Designing a minibinder against a bacterial PilZ domain protein

A tryptophan on one of the target's strands is the landmark of this site, which also takes in neighboring strands and loops. The target is a bacterial protein containing a PilZ domain, and the binder has 63 residues. All structures and binding effects here are predicted, not measured.

Target sequence: MIDRTAVGFINTRRANRIDWDRPVSIVSPVLVSGHSINVSATGILVSLPRDPFLQVGTRVALAIPHMDGHATLTVRGNVVRVEHSPDDVLVAINLA

Starting binder: HNQTIELTEDGAEIIVKVSAPFLSKKKAKKAKKTFRKLKKKGDKKKIREFALDLFIYSNLAAQ

A model of the two together, with the target as the first chain:
Amino acid sequence: MIDRTAVGFINTRRANRIDWDRPVSIVSPVLVSGHSINVSATGILVSLPRDPFLQVGTRVALAIPHMDGHATLTVRGNVVRVEHSPDDVLVAINLA
Amino acid sequence: HNQTIELTEDGAEIIVKVSAPFLSKKKAKKAKKTFRKLKKKGDKKKIREFALDLFIYSNLAAQ
């Protein structure tokens, strides 16, 4: 899927967001677990099963476990969009 | 040995190490060279972007 770049593994532009379905958790300022929808080097969209009550601009910490089960990445970002639906809450996070 | 990695300069180095087994020898060498280059420039934004990109890729490769 991701084999074309000479230096990068996934391009950092918005056009280079990839569909990526992994368990993720917001771990600060609240603890809510869900899953990713798509990701790039600068942003991630997550689906949560319940409302985290996060405002746009809120600084969050996101935990993303590696598929291998041995490492978890904690990355910080800020909420840029929250979309509520009957099935889930979508939270777009800018990674800085 | 579960470890938690922050997306910092030090964390990026750890990401290179834990990602290497999921890369070809050629890509692993290139990733290490690229990281050293970015570290010398001190471009924190590029380091973070590179490390996150590598973490995502290695996760997909492990699937």
């Amino acid at each position: 899927m991701i084999d074309r770049t000479a230096v990068g593994f996934i391009n950092t532009r918005r056009a280079n967001r990839i569909d990526w379905d992994r368990p993720v958790s917001i771990v600060s300022p609240v603890l809510v677990s869900g899953h990713s929808i798509n990701v790039s080097a600068t942003g991630i969209l997550v689906s949560l099963p319940r409302d985290p009550f996060l405002q746009v601009g809120t600084r969050v910490a996101l935990a993303i476990p590696h598929m291998d089960g041995h490492a978890t990445l904690t990355v910080r970002g800020n909420v840029v969009r929250v979309e509520h639906s009957p099935d889930d809450v979508l939270v777009a996070i800018n990674l800085a | 040995h579960n470890q938690t990695i922050e997306l910092t300069e030090d964390g990026a180095e750890i990401i290179v190490k834990v990602s290497a087994p999921f890369l070809s020898k050629k890509k692993a060498k290139k990733a290490k060279k690229t990281f050293r280059k970015l570290k010398k420039k001190g471009d924190k934004k590029k380091i973070r972007e590179f490390a996150l990109d590598l973490f995502i890729y290695s996760n997909l490769a492990a699937q």

The binder's first strand pairs with the target backbone at His70, Thr72 and Thr74. Its third helix lies across target Phe9, Trp20, Ile64 and His66. Each step mutates the current lead, initially the starting binder.

Q: What does K27E+D53N do?

A: It ranks far worse. Binder Lys27, in helix 2, grazed target Phe9, and Asp53, in helix 3, rested on target Ile10. The variant cannot be placed reliably, so contacts offer no explanation.

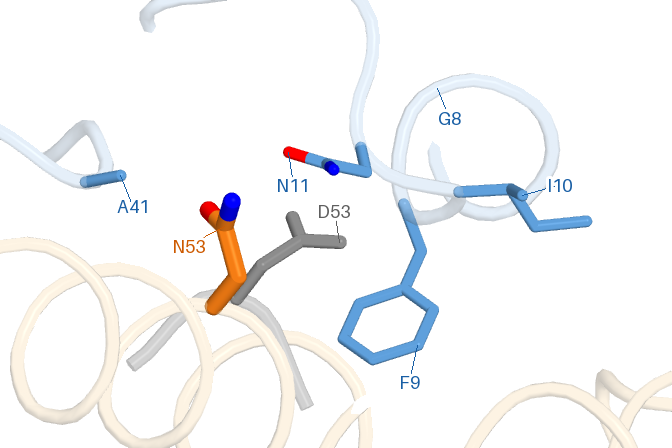
D53N near target Phe9 and Ile10, with the old side chain gray, the new one orange and target residues blue. Only one of the repeated predictions is pictured each time, with dashes for its possible hydrogen bonds; the description keeps to bonds found in a majority of the models.

Q: How does I5R+E6M fare?

A: It is predicted to bind far worse, and its placement is uncertain. In the binder's strand, Ile5 lay against target Leu73 and Glu6 against Thr74. Arginine may suit that greasy leucine poorly, though either mutation could be responsible.

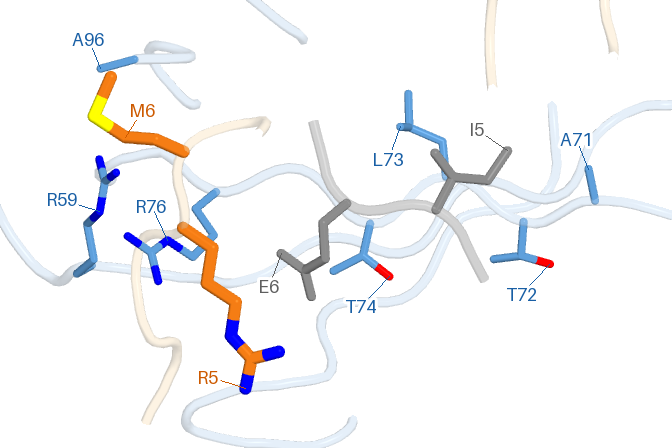
I5R+E6M near target Thr72, Leu73 and Thr74.

Q: What about I15V+F55L?

A: The ranking falls sharply, with no dependable binding mode. Binder Ile15, in helix 1, brushed target Leu73, while Phe55, in helix 3, covered target Ile64, His66 and Leu73. Both replacements are smaller and may leave this patch underfilled.

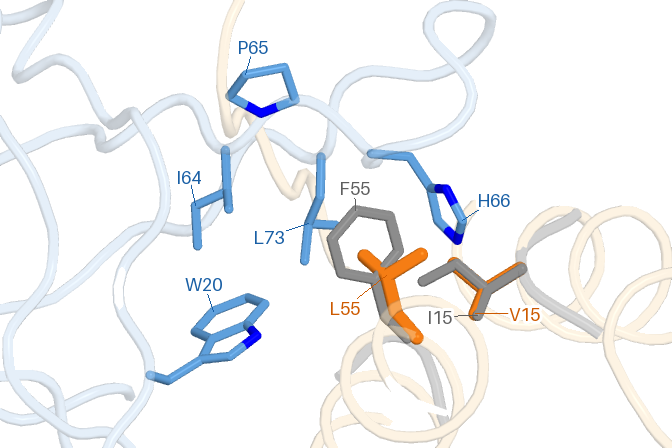
I15V+F55L near target Ile64, His66 and Leu73.

Q: What happens with K37R+F55W?

A: The pair is predicted to bind better and becomes the current lead. Binder position 37, in helix 2, makes no lasting target contact before or after. Trp55 keeps the phenylalanine's partners and adds target Ala71 and Thr72, so the broader ring is the likelier cause, although it is not tested alone. Binder Asn59 gains a hydrogen bond to target His66, while losing one to Arg22 and its packing against Met67.

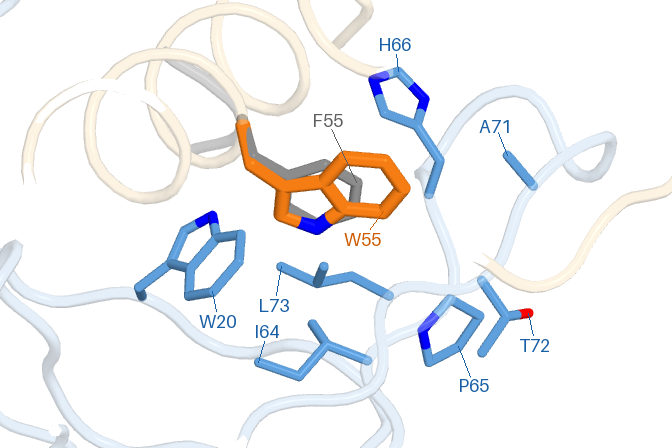
F55W near target Ile64, His66, Ala71, Thr72 and Leu73.

Q: What is the effect of Q3L+R48V?

A: It is predicted to be very harmful. Binder Gln3 made backbone hydrogen bonds to target His70 and Thr72, and Arg48, in helix 3, skimmed target Ala96. Leucine could form the same backbone bonds, and without a trustworthy model the loss is unexplained.

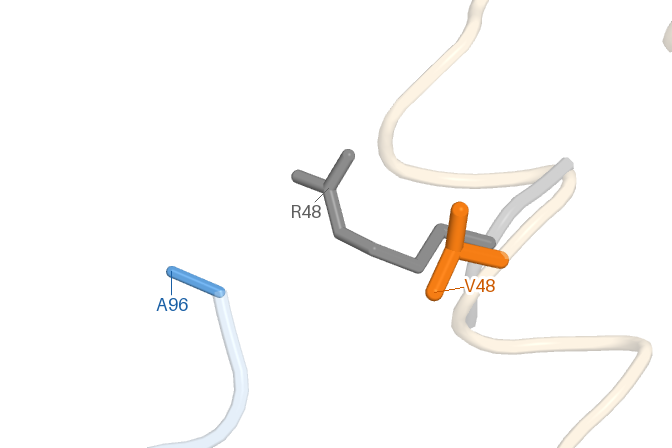
R48V near target Ala96.

Q: How does D53W+W55H compare?

A: It ranks far worse. Binder Asp53 made only light contacts, whereas Trp53 presses against target Phe9, Asn16, Ile18, Ser40 and Ala41. His55 hydrogen-bonds to the target's Ile64 backbone and retains His66 and Leu73, but gives up Ala71 and Thr72. Binder Asn59 also loses its hydrogen bond to target His66. The new contacts may not make up for a smaller, more polar ring at 55.

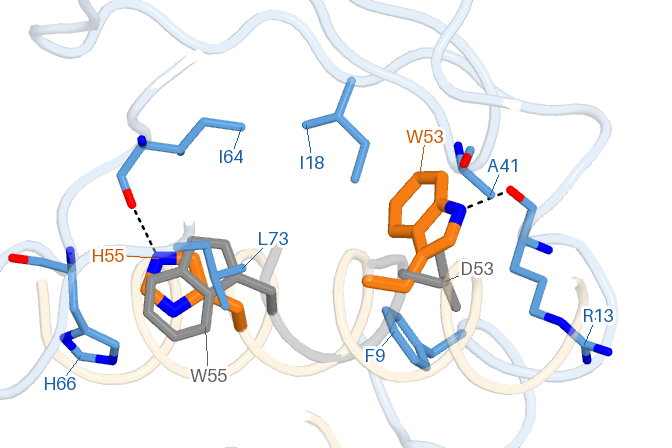
D53W+W55H near target Phe9, Ile18, Ile64 and His66.

Q: What comes of N2L+L23Y?

A: Predicted binding is far worse, and the pose is unresolved. Both are binder loop positions: Asn2 brushed target Gly69 and His70, and Leu23 had no stable target partner. These sparse contacts do not account for the drop.

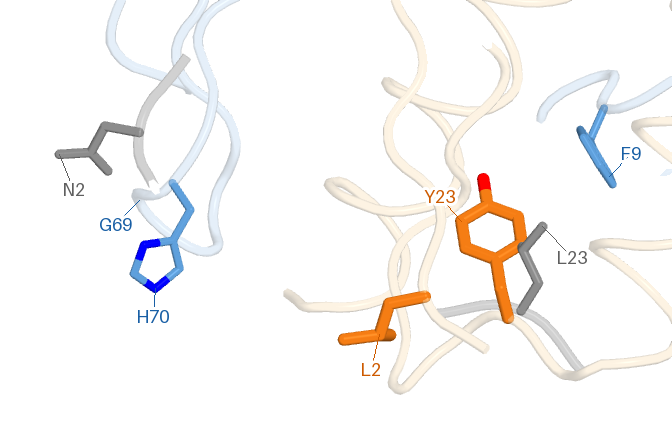
N2L+L23Y with target Phe9, Gly69 and His70.

Q: What does E6T+K27R do?

A: It ranks far worse, with no reliable placement. Binder Glu6 lightly met target Leu73 and Thr74, and Lys27 grazed target Thr5. Threonine generally suits strands and arginine preserves the charge, so the cause is unclear.

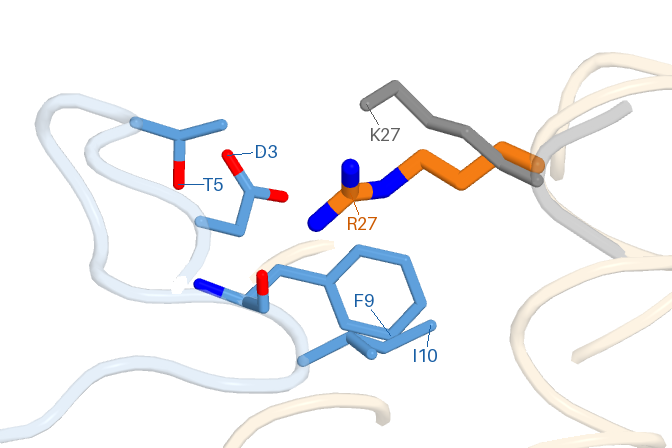
K27R near target Asp3, Thr5 and Phe9.

Q: How about N2S+K27A?

A: The pair is predicted to be very harmful. It shortens two binder side chains at the interface rim, beside target His70 and Thr5 respectively. The resulting model is too uncertain to show why that matters.

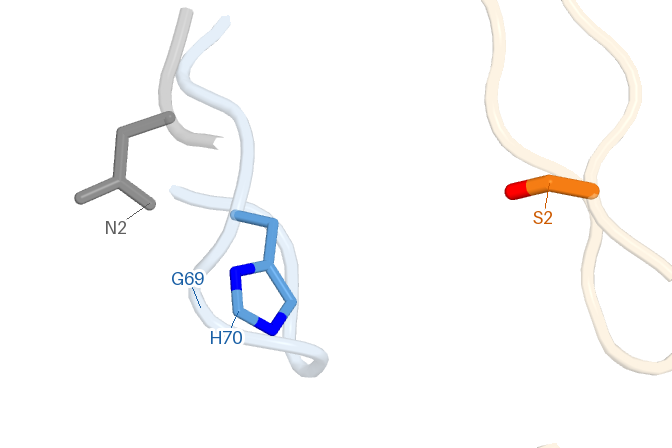
N2S near target Gly69 and His70.

Q: What happens with N2H+I5R?

A: This variant ranks far worse and has no convincing pose. Binder Asn2 was peripheral, but Ile5 both paired with the target strand and touched Leu73. As in step 2, arginine replaces that hydrophobic contact, which makes it a suspect, though it is not isolated.

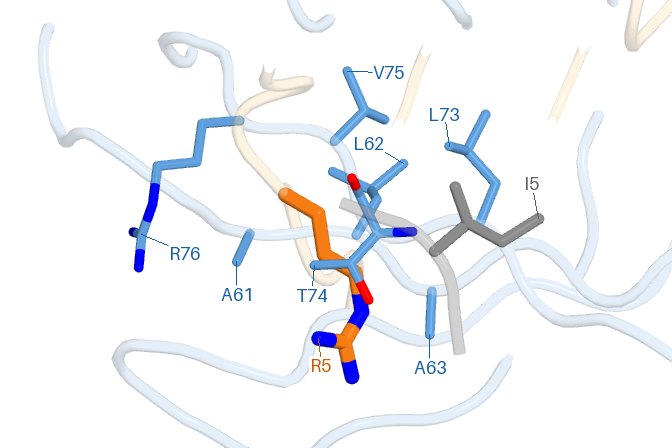
I5R near target Leu73, Thr74 and Val75.

Q: How does L7Q+I56K fare?

A: It is predicted to bind far worse, with its position in doubt. Binder Leu7, just past the strand, nestled against target Leu73 and Val75. Ile56, in helix 3, met target Trp20, Val39 and Ser40. Polar replacements probably fit these largely hydrophobic surfaces badly.

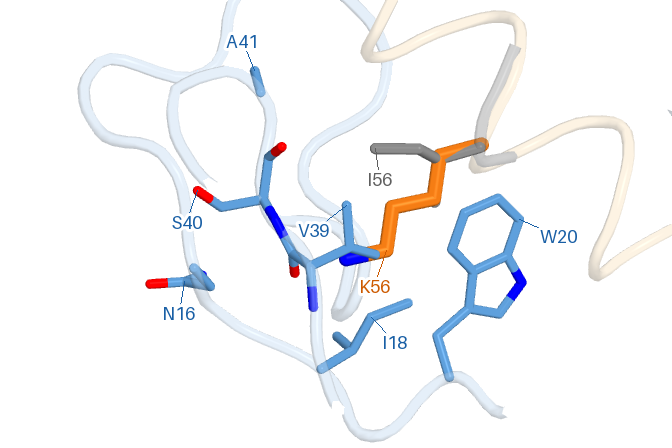
I56K near target Trp20, Val39 and Ser40.

Q: What is the effect of K27W+D53H?

A: It ranks worse. Binder Trp27 loses the lysine's faint contact with target Thr5. His53 sits more firmly on target Phe9 and Ala41 than aspartate did, but binder Asn59 loses its hydrogen bond to target His66. The added bulk seems to buy little.

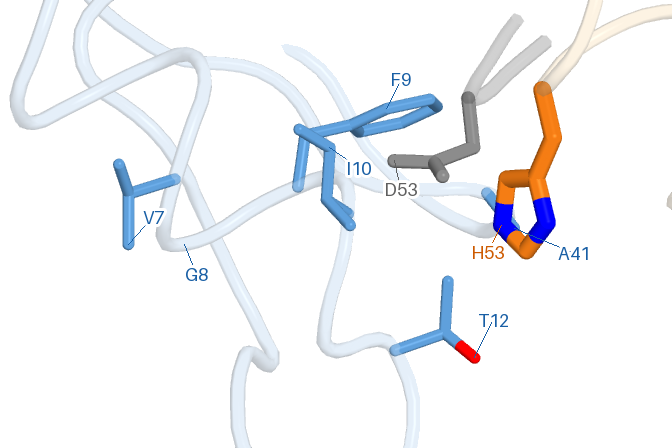
D53H near target Phe9, Ile10 and Ala41.

Q: What about F22M+L60H?

A: It ranks about the same and is not kept. In binder helix 1, Met22 retains the phenylalanine's contact with target His66 but not Asp68. In helix 3, His60 only skims target Trp20, where leucine met both Ile18 and Trp20. The hydrogen bond from binder Asn59 to target His66 goes too. New packing of binder Ile15 on target Leu73, and of binder Val18 on target Ala71, may compensate.

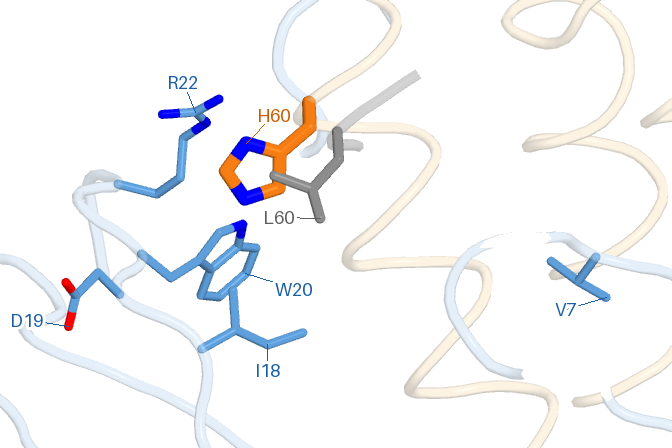
L60H near target Ile18 and Trp20.

Q: How does K27F+N59D compare?

A: It is predicted to be harmless but no better, so the current lead stays. Binder Phe27 reaches target Asp3 and Ala6. Like asparagine, Asp59 in helix 3 contacts target Trp20, His66 and the Met67 backbone, and it adds a salt bridge to Arg22 and a hydrogen bond to Trp20. The cost of stripping water from a charged group may cancel those gains.

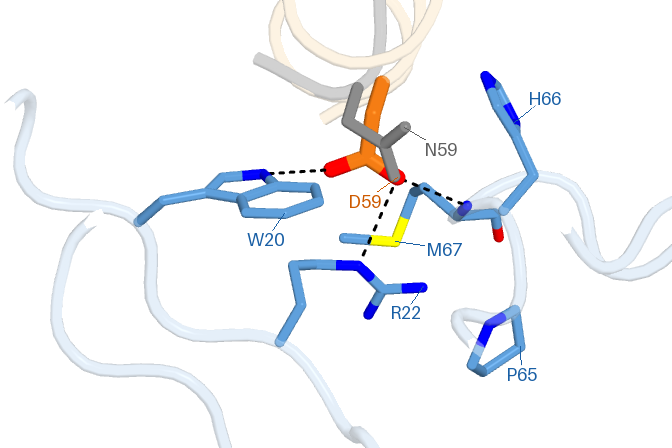
N59D near target Trp20, Arg22, His66 and Met67.

Q: What does K27E+D53N do in the current lead?

A: Here it is predicted to bind better, and it is carried forward. Binder Glu27 lightly touches target Arg4, Phe9 and Ile10. Asn53 settles against target Val7, Gly8 and Phe9, closer than aspartate did. Binder Tyr57 gains contacts with target Arg4 and Ile10, and binder Leu60 with Arg4. A neutral amide may suit this nonpolar loop, and glutamate may complement Arg4. Yet the same pair ranked far worse in step 1, so any benefit appears to depend on K37R+F55W.

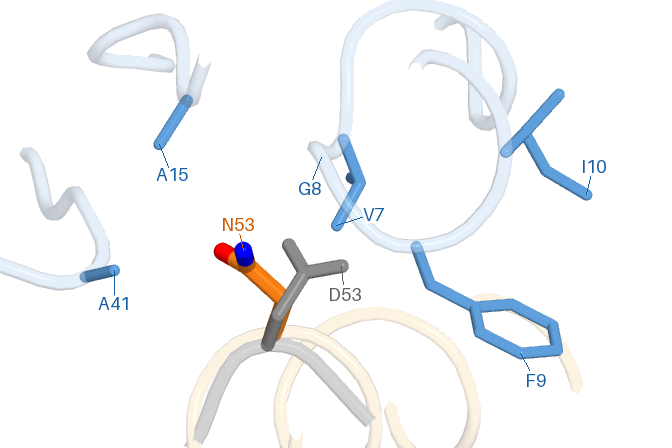
D53N near target Val7, Gly8 and Phe9.

Q: What comes of F22M+L52F?

A: It ranks far worse and cannot be positioned reliably. Binder Phe22 lay against target His66 and Asp68, and Leu52, in helix 3, against target Ala41 and Leu95. F22M was tolerated in step 13, so crowding by Phe52 is plausible, though the background and partner mutation differ.

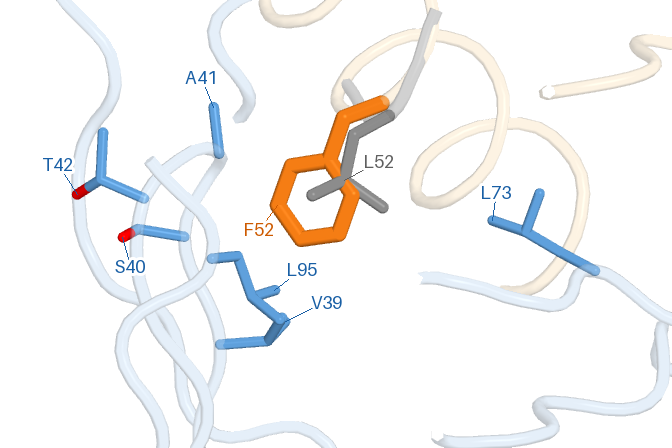
L52F near target Ala41 and Leu95.

The best design comes from step 15. It carries K27E+K37R+D53N+F55W and ranks far better than the start, with a confidently predicted interface.

Final binder: HNQTIELTEDGAEIIVKVSAPFLSKKEAKKAKKTFRRLKKKGDKKKIREFALNLWIYSNLAAQ

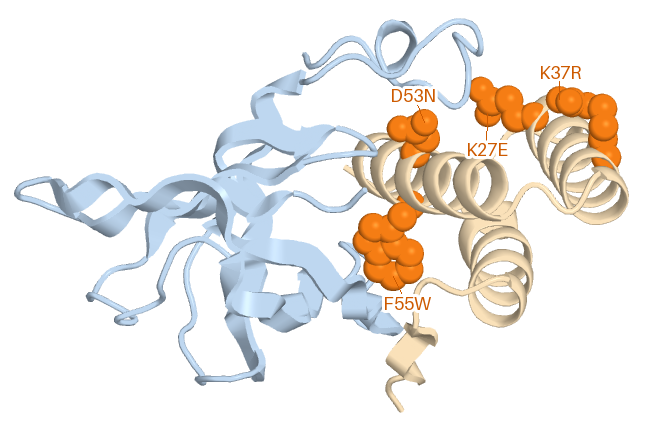
The final complex, with the target pale blue, the binder pale orange and side chains that differ from the start as orange spheres.

For this target, the predictions favor a binder strand paired with target His70, Thr72 and Thr74, with hydrophobic binder Ile5 and Leu7 covering the target's Leu73 and Val75. Helix 3 carries much of the remaining interface. It does best with a large aromatic at 55 against target Ile64, His66 and Leu73, and with aliphatic side chains at 52, by target Leu95, and at 56, by target Trp20. Binder position 59 accepts asparagine or aspartate for hydrogen bonding near target His66 and Met67. With Arg37 and Trp55 present, the models prefer binder Asn53 together with Glu27, while binder Tyr57 meets target Arg4 and Phe9.

The predictions discourage polar or charged residues at binder positions 5, 7 and 56, smaller side chains at 55, and bulky rings at 52 or 53. Every mutation was tried as part of a pair, so these single-position preferences remain inferences.